Dihydroneopterin aldolase from Paraburkholderia, an enzyme of folate biosynthesis, was the target, and the sequence used may represent only one domain of it. The site posed a mixed chemical problem. Much of its surface was nonpolar, built from small alanines (Ala76, Ala77, Ala83 and Ala84) and larger residues such as Leu81, Met100, Val103, Val134 and Trp136. Set among these were groups that invite polar partners: Ser80, Ser96, the acidic Asp104 and the basic Lys86 and Arg135. A binder therefore had to cover the nonpolar surface without leaving the charges unanswered.

Target sequence: MNVIDRNVIERPHLASSEMDLIFIEGFEGETVIGIDADELHDRQPVRIDLWAGVPHSHACDTDRIGDTIDYSKVHAALESLLAAHKMQLLEALAESVAQMLLVDFGAHWVRVSLAKPNKFSNVKAVGVTIERTVRWP

The binder was a 72-residue miniprotein.

Starting binder sequence: QQQEEEEEEEEDEELVKKRVKFYEKMAKQAKSKYEREALIRMIEMAKENPRYRKYWRRKLEELVEELKRRQQ

Modelled complex:
Amino acid sequence: MNVIDRNVIERPHLASSEMDLIFIEGFEGETVIGIDADELHDRQPVRIDLWAGVPHSHACDTDRIGDTIDYSKVHAALESLLAAHKMQLLEALAESVAQMLLVDFGAHWVRVSLAKPNKFSNVKAVGVTIERTVRWP
Amino acid sequence: QQQEEEEEEEEDEELVKKRVKFYEKMAKQAKSKYEREALIRMIEMAKENPRYRKYWRRKLEELVEELKRRQQ
């Protein structure tokens, strides 16, 4: 039983047979974010990639959107957050996206990447990636 | 096992409380009609999640009503 022992012990929390993941990849928006003088008043492009997981069995059993995460509503919530937030740090905005998914949308696990693609002319993007988990009974 | 369940329930309550305080702060900081409309949309989607039980859901409902009054 040695061939698969290493793989069996590594249980990735990102995806399991008992968790459904939804994702939005490549969300492009604009918002005021950052603490540098040229960032304080002007909107700049931001990119958001996110993943969110919920227990698998509910939506499969019910065929109801209410038993899983509705990515159309997540998309709308992202647009609203970018329009209304007052945070300056990219990390704080990423945390707010994570908390939105965990609390407002009921995710049990999230990964959020938030990037500034235009911060430096010779860099494709700078950003943060965070992961958060909660145990909802 | 009992202590772990109590800690998870306290963590869940703290997460919801923190999120409501986030919305309360954003509501105080919303100065424009555009910002208030965006915040109303966010809270309306959020409050429908069952994690917002009784007391916290009512707090979000009160925030939405306050924001709507400011729009008039």

In its modelled complex, the binder's helix 1 supplied Arg19, which formed a salt bridge with target Asp104 and a hydrogen bond to Ser96, and Tyr23, which hydrogen-bonded to Asp104. Phe22 lay against Met87 and Ser96, Met26 against Ala84 and His85, and Leu15 against Val134. Helix 2 ran over the alanine-rich surface, with Ala38 and Met42 at Ser80 and Met45 at Ala76 and Ala77. The following loop contributed Asn49, Arg51 and Tyr52 around Val103 and Asp104. The structures and the outcomes below were all computed; no effect described here has been tested at the bench. Replacements were made on the best design so far, the template, and entered it only when the variant was predicted to be better.

Trial 1 combined a helix 1 and a helix 2 replacement. Tyr23→Phe + Met42→Ile was worth a look, because it was predicted to impair binding to the target severely. Tyr23 had hydrogen-bonded to Asp104, and Met42 had covered Ser80 and Leu81; the model could not place either new side chain reliably. Phenylalanine has no hydroxyl with which to keep the hydrogen bond, which may have contributed.

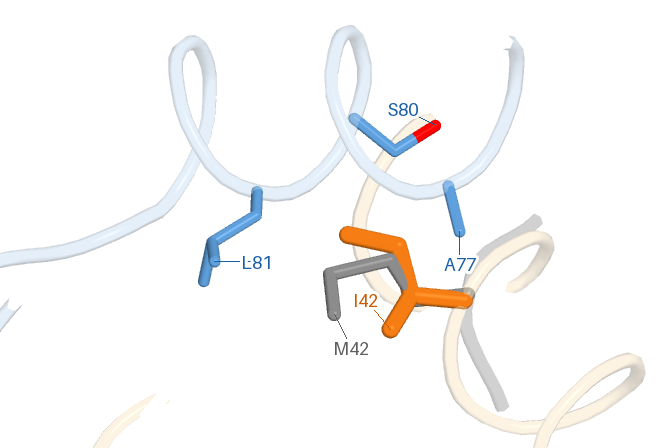
Binder Met42→Ile, laid onto the earlier design's pose, with the old side chain in gray, the new one in orange and target residues Ala77, Ser80 and Leu81 in blue. Throughout, dashed lines are the polar contacts of just the one model drawn; only those that persist from model to model count as bonds in the text.

Trial 2 altered four helix 1 positions. The Glu8→Tyr + Arg19→Ile + Phe22→Leu + Gln29→Met variant was dropped, as it was predicted to bind the target far worse. The template's contacts at these positions, with Arg135, Ser96, Met100, Val103, Asp104, Met87 and Lys86, were not reproduced in any dependable pose. A likely factor was that isoleucine carries no charge to pair with Asp104.

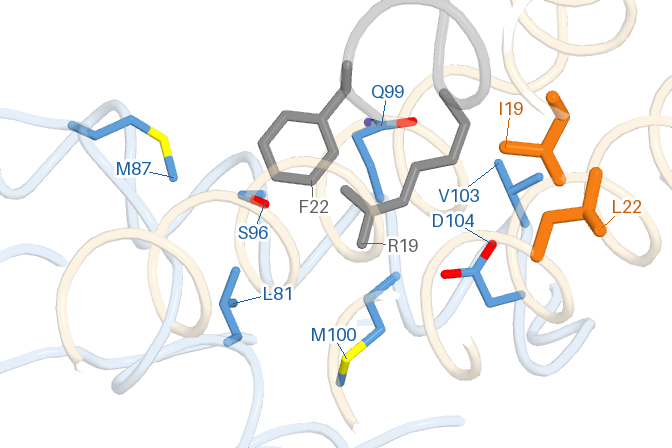
Binder Arg19→Ile and Phe22→Leu, laid onto the earlier design's pose, near target residues Met87, Ser96, Met100, Val103 and Asp104.

Trial 3 returned to Arg19 and added helix 2 and the loop. Arg19→His + Arg41→Glu + Arg51→Ile + Tyr52→Ile was predicted to render the binder, relative to the template, far less potent. His19 still hydrogen-bonded to Asp104 and touched Gln99, Met100 and Val103, but the salt bridge and the Ser96 hydrogen bond were gone. Glu41 lost its hydrogen bond to Ser80, Ile51 drifted from Val103 to a marginal contact with Gly66 and Thr68, and Ile52 kept only a trace of contact with Val103. Met26 gained Leu81. The combined loss of polar contacts probably outweighed that gain.

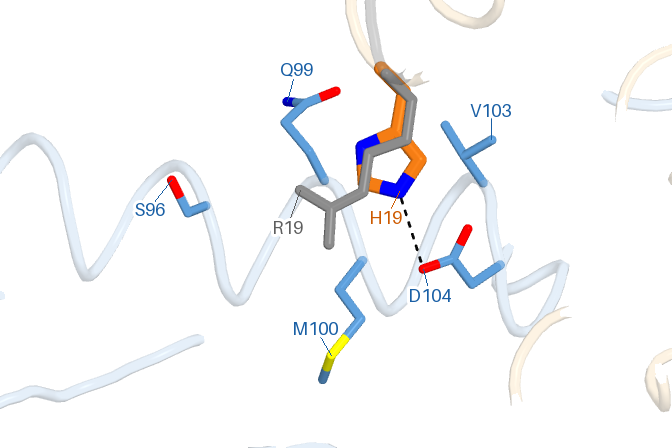
Binder Arg19→His near target residues Ser96, Gln99, Met100, Val103 and Asp104.

Trial 4 paired helix 1 with the loop. In summary, Leu15→Met + Tyr52→Phe was predicted to be a neutral change, and it was not carried forward. Met15 kept Val134 and added Val103. Phe52 held on to Val103 but lost both its hydrogen bond to Asp104 and its packing there. Elsewhere, Glu8 lost Arg135, and Phe22 lost Met87 and Ser96. The added nonpolar contact may have offset some of these losses, though the contacts alone do not settle the balance.

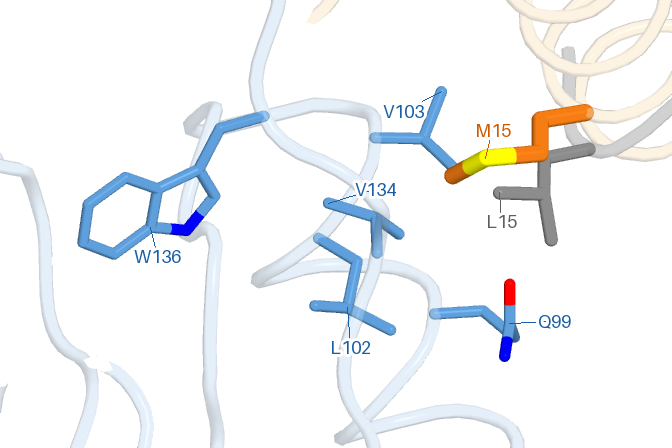
Binder Leu15→Met near target residues Val103, Val134 and Trp136.

Trial 5 changed three helix 1 positions and one in helix 2. Glu8→Tyr + Phe22→Ser + Gln29→Trp + Met42→Tyr was worth a look, because the model expected it to impair binding strongly. The original side chains had met Arg135, Met87 and Ser96, Lys86, and Ser80 and Leu81, respectively; no replacement settled into a trustworthy position. Serine is small and polar, so it probably could not replace phenylalanine's nonpolar contact with Met87.

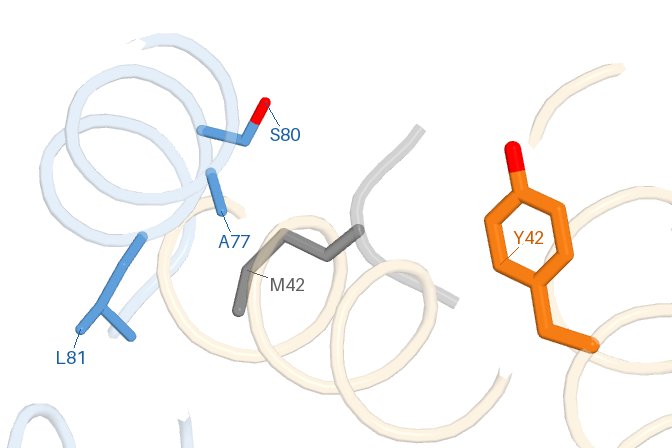
Binder Met42→Tyr, laid onto the earlier design's pose, near target residues Ala77, Ser80 and Leu81.

Trial 6 stayed within helix 2. The Ala38→Leu + Arg41→Ala variant was dropped, with much weaker binding predicted. Both original residues had met Ser80, Ala38 by packing and Arg41 through a hydrogen bond, and the variant gave no reliable placement for either successor. Leucine is much bulkier than alanine, and it may have crowded this close contact.

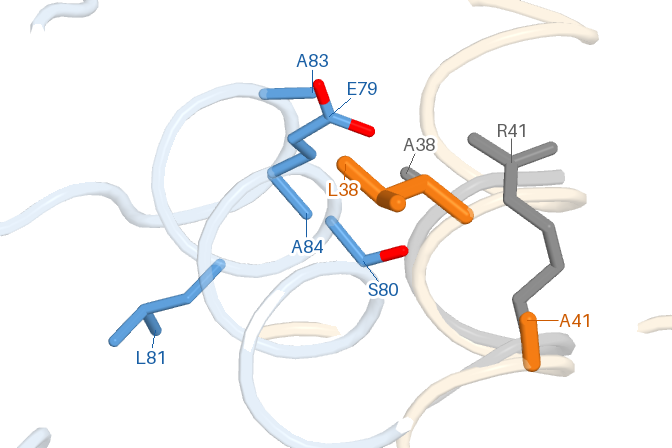
Binder Ala38→Leu and Arg41→Ala, laid onto the earlier design's pose, near target residues Ser80, Ala83 and Ala84.

Trial 7 spread four replacements over both helices. Glu8→Leu + Met26→Phe + Ala38→Asp + Met42→Tyr was predicted to render the binder far less potent than the template. The former contacts with Arg135, with Ala84 and His85, and with Ser80 and Leu81 had no dependable counterparts in the model. Aspartate at position 38 would have brought a negative charge to a largely nonpolar surface, a plausible but unisolated contributor.

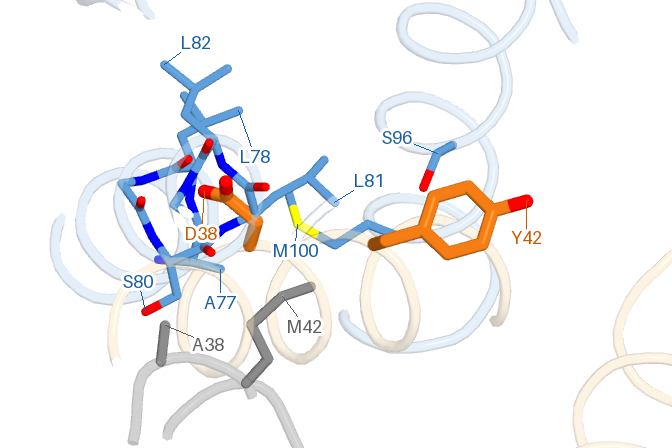
Binder Met42→Tyr and Ala38→Asp, laid onto the earlier design's pose, near target residues Ala77, Ser80, Leu81, Ala83 and Met100.

Trial 8 joined helix 2 to the loop. In summary, Met42→Phe + Tyr52→Asn was a large predicted setback. Phe42 kept Ser80 and Leu81 and added Ala77 and Met100, whereas Asn52 lost all steady contact with the target. Asn49 gained a hydrogen bond to the backbone of Val103, and Arg51 one to the backbone of Gly106, but Phe22 lost Met87, Met26 lost His85 and Ala38 lost Ser80. Asparagine has no aromatic ring to lay against Val103, which may explain part of the decline.

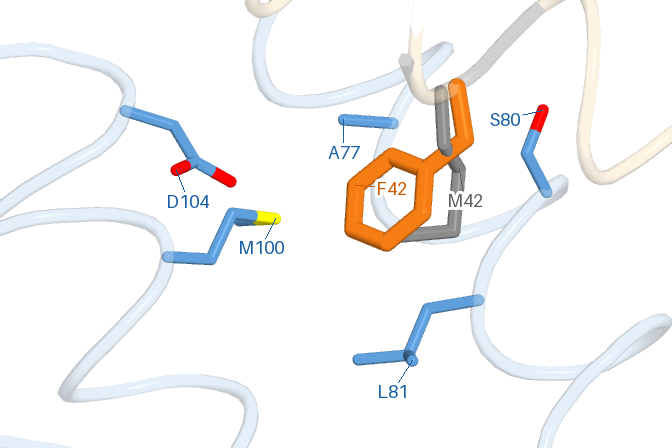
Binder Met42→Phe near target residues Ala77, Ser80, Leu81 and Met100.

Trial 9 tested Glu8→Arg + Tyr23→Trp + Glu35→Asp + Met42→Ile across the two helices. It was worth a look, because it was predicted to impair binding greatly. Arg8 packed against Arg135 and hydrogen-bonded to its backbone, and Asp35 preserved the salt bridge with Lys86. Ile42 exchanged Leu81 for Ala77 while keeping Ser80, and Met26 gained Leu81. Trp23 still packed on Asp104 but without the hydrogen bond, the clearest polar loss and a possible cause.

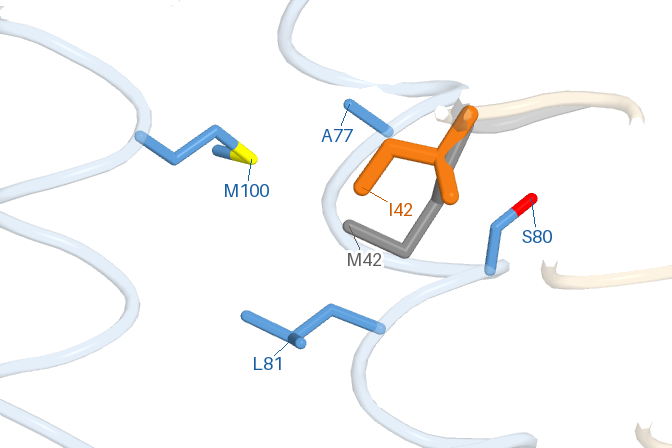
Binder Met42→Ile near target residues Ala77, Ser80, Leu81 and Met100.

Trial 10 placed one replacement in each helix. The Phe22→Tyr + Ala38→Leu variant was dropped, since it was predicted to bind far worse. Tyr22 formed a hydrogen bond to Ser96 but lost the packing on Ser96 and Met87. Leu38 touched both Ser80 and Ala83, while neighboring Tyr34 lost Ala83. The new hydrogen bond apparently did not compensate for the lost nonpolar contact.

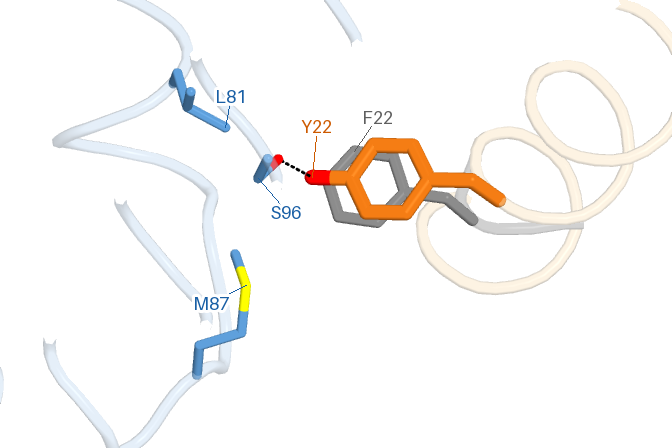
Binder Phe22→Tyr near target residues Leu81, Met87 and Ser96.

Trial 11 extended from both helices into the loop. Phe22→Met + Ala38→Leu + Arg51→Ile + Tyr52→Asn was predicted to render the binder far less potent than the template. The model lost any secure placement of the side chains that had met Met87, Ser96, Ser80, Val103 and Asp104. Methionine is nonpolar but not aromatic, so it may have been an incomplete substitute for Phe22.

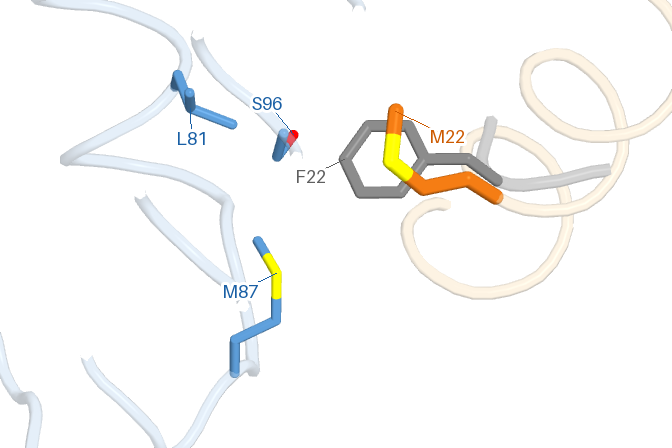
Binder Phe22→Met, laid onto the earlier design's pose, near target residues Leu81, Met87 and Ser96.

Trial 12 changed two helix 1 residues. In summary, Leu15→Arg + Phe22→Ala was predicted to be a severe setback. Leu15 had rested on Val134 and Phe22 on Met87 and Ser96, but neither replacement was placed credibly. Arginine's charge suits nonpolar Val134 poorly, a likely though unseparated penalty.

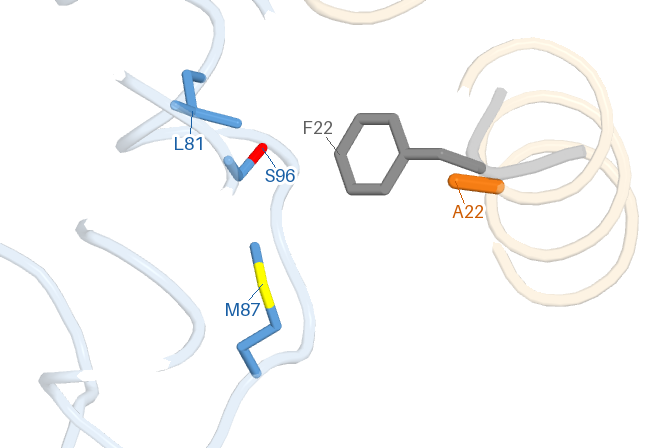
Binder Phe22→Ala, laid onto the earlier design's pose, near target residues Leu81, Met87 and Ser96.

Trial 13 also addressed helix 1. Tyr23→Gln + Met26→Ile was worth a look, because it was predicted to impair binding, plainly but less drastically than many of the preceding variants. Gln23 retained only a glancing contact with Asp104, and Ile26 moved from Ala84 and His85 to Lys86. Phe22 gained Leu81, and Ala38 gained a hydrogen bond from its backbone to Ser80, while Met42 lost Ser80. The weakened polar contact at Asp104 probably mattered.

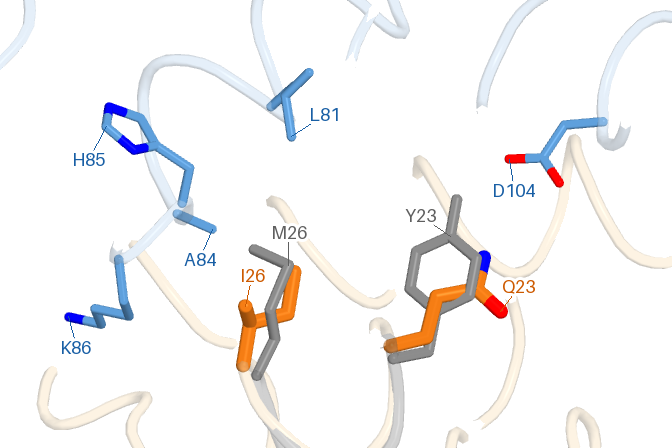
Binder Met26→Ile and Tyr23→Gln near target residues Ala84, His85, Lys86 and Asp104.

Trial 14 joined Glu11→Asp in helix 1 with Met42→Leu in helix 2. The variant was a keeper: it was predicted to bind the target better, and both replacements entered the template. Residue 11 had no steady target contact before or after. Leu42 kept Ser80 and Leu81 and added Ala77, so its compact nonpolar side chain offers the more visible explanation, although the two effects were not separated.

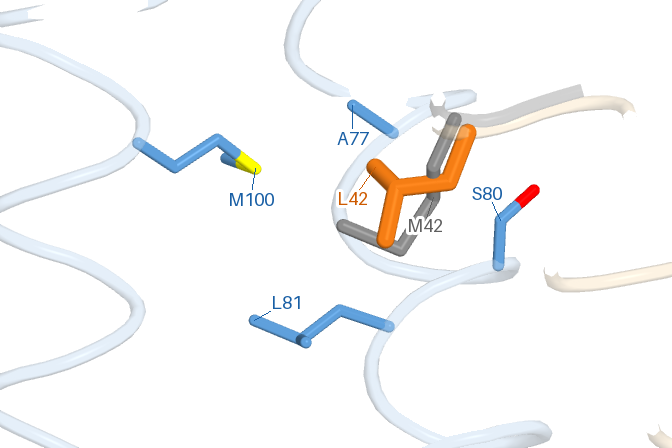
Binder Met42→Leu near target residues Ala77, Ser80, Leu81 and Met100.

Trial 15 began from this new template, in which Arg51 reached Gly106 and Trp136 as well as Val103. Lys18→Glu + Arg41→Lys + Asn49→Gln + Arg51→Ile was predicted to render the binder less potent, by a plain margin. Ile51 kept only Val103. Gln49 preserved the packing on Asp104 and the hydrogen bond to its backbone, Lys41 stayed marginal at Ser80, and residue 18 remained without steady contact. Asp12 gained a salt bridge with Arg135 and Leu15 gained Val103, while Met45 lost Lys73. Isoleucine's shorter side chain may account for the reduced reach at position 51.

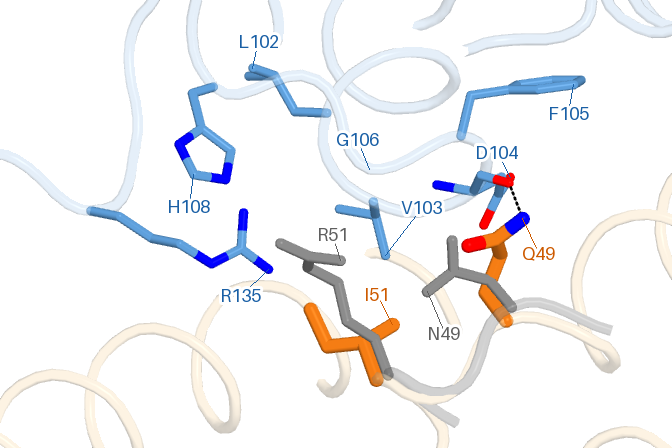
Binder Asn49→Gln and Arg51→Ile near target residues Val103, Asp104, Gly106 and Arg135.

Trial 16 covered both helices and the loop. In summary, Val16→Ile + Tyr23→Phe + Ala38→Met + Arg51→Trp was a large predicted setback. Val16 had made only slight contact with Val103, but the other three had engaged Asp104, Ser80, and the Val103, Gly106 and Trp136 group. None of the new side chains was positioned with any certainty. The missing tyrosine hydroxyl was again one plausible contributor.

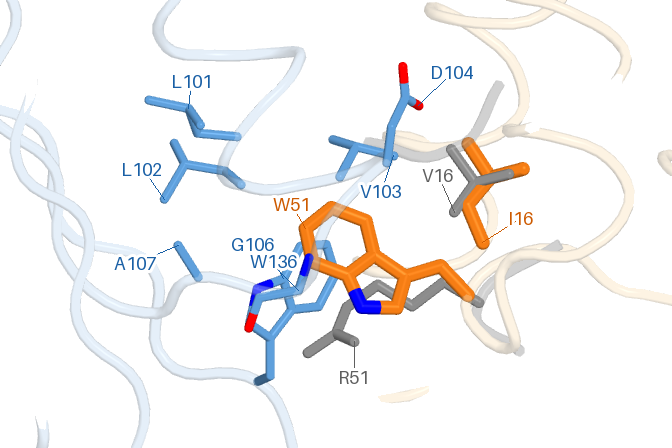
Binder Arg51→Trp and Val16→Ile, laid onto the earlier design's pose, near target residues Val103, Asp104, Gly106 and Trp136.

Trial 17 tested Arg19→Tyr + Gln29→Lys + Leu39→Ala + Arg51→His. It was worth a look, because it was predicted to impair binding severely. In the template, Arg19 formed the Asp104 salt bridge, hydrogen-bonded to Ser96 and its backbone, and packed on Gln99, Met100 and Val103. Gln29 lay on Lys86, Leu39 only grazed Ala84, and Arg51 met Val103, Gly106 and Trp136. The variant offered no reliable view of their successors, but tyrosine could not have supplied arginine's positive charge to Asp104.

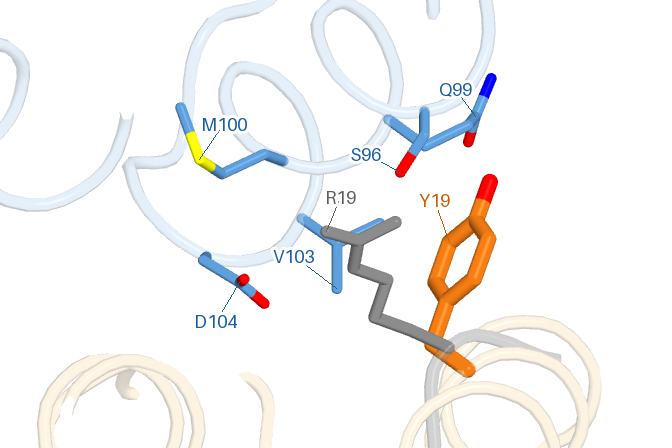
Binder Arg19→Tyr, laid onto the earlier design's pose, near target residues Ser96, Gln99, Met100, Val103 and Asp104.

Trial 18 combined Glu7→Ala + Glu8→Arg + Leu39→Ala + Arg53→Glu. The variant was a keeper, with better binding predicted, and all four replacements joined the template. Arg8 packed on Arg135, where Glu8 had made no steady contact in this template. Residues 7 and 53 lacked steady contact throughout, Ala39 remained marginal at Ala84, and Met45 lost Lys73. The longer reach of arginine may have helped at position 8, but the contacts explain the gain only in part.

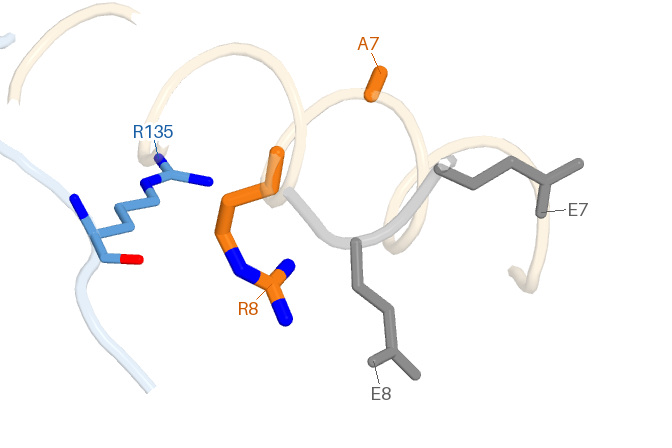
Binder Glu8→Arg and Glu7→Ala, with the old binder laid onto the new pose, near target residue Arg135.

The best design overall was this last template, which combined Glu7→Ala, Glu8→Arg, Glu11→Asp, Leu39→Ala, Met42→Leu and Arg53→Glu and was predicted to bind better than the starting binder.

Final binder sequence: QQQEEEAREEDDEELVKKRVKFYEKMAKQAKSKYEREAAIRLIEMAKENPRYEKYWRRKLEELVEELKRRQQ

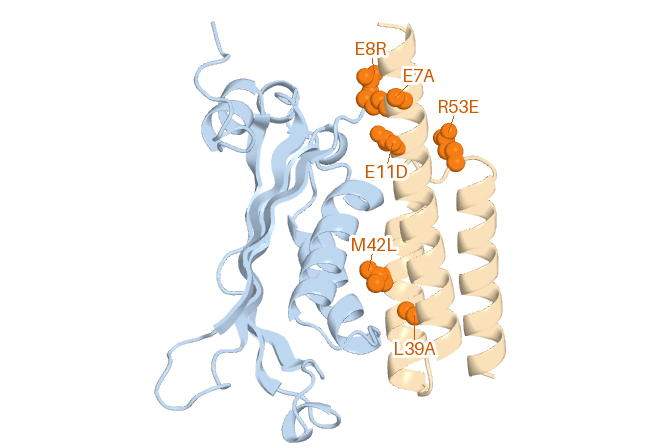
The whole final complex, with the target in pale blue, the binder in pale orange and the side chains that differ from the start as orange spheres.

Taken together, the predictions favored a binder that answers Asp104 with polar groups and covers the surrounding surface with well-fitted nonpolar ones. At position 19 they favored arginine, whose positive charge pairs with Asp104 while its side chain also serves Ser96, Met100 and Val103; isoleucine, histidine and tyrosine all appeared in much weaker variants. Tyrosine was favored at position 23, where every replacement lost or weakened the contact with Asp104. At position 52 an aromatic side chain seemed sufficient, since phenylalanine appeared in a neutral pair, whereas variants with isoleucine or asparagine fared far worse. Asn49 also served Asp104, and glutamine preserved its contacts, so the weaker result of that combination cannot be assigned to it.

For the nonpolar surface, phenylalanine was favored at position 22, as leucine, serine, tyrosine, methionine and alanine all occurred in far weaker variants. Small alanine was favored at position 38, where leucine, methionine and aspartate fared no better. Leucine looked most suitable at position 42 against Ala77 and Leu81, while variants with isoleucine, tyrosine or phenylalanine declined. Position 15 accepted leucine or methionine beside Val134, but a charge there is best avoided. Arginine remained the preferred choice at position 51, near Val103 and Trp136.

At the edges, Glu35 suited Lys86, and aspartate could preserve that salt bridge. Gln29 was best left in place, with an added positive charge beside Lys86 a particular doubt. Arginine at position 8 could reach Arg135, but it appeared in both a much weaker and an improved combination, so its benefit depends on context or on its companions. Because nearly all these replacements were tested together, the preferences are guides for further design rather than isolated effects.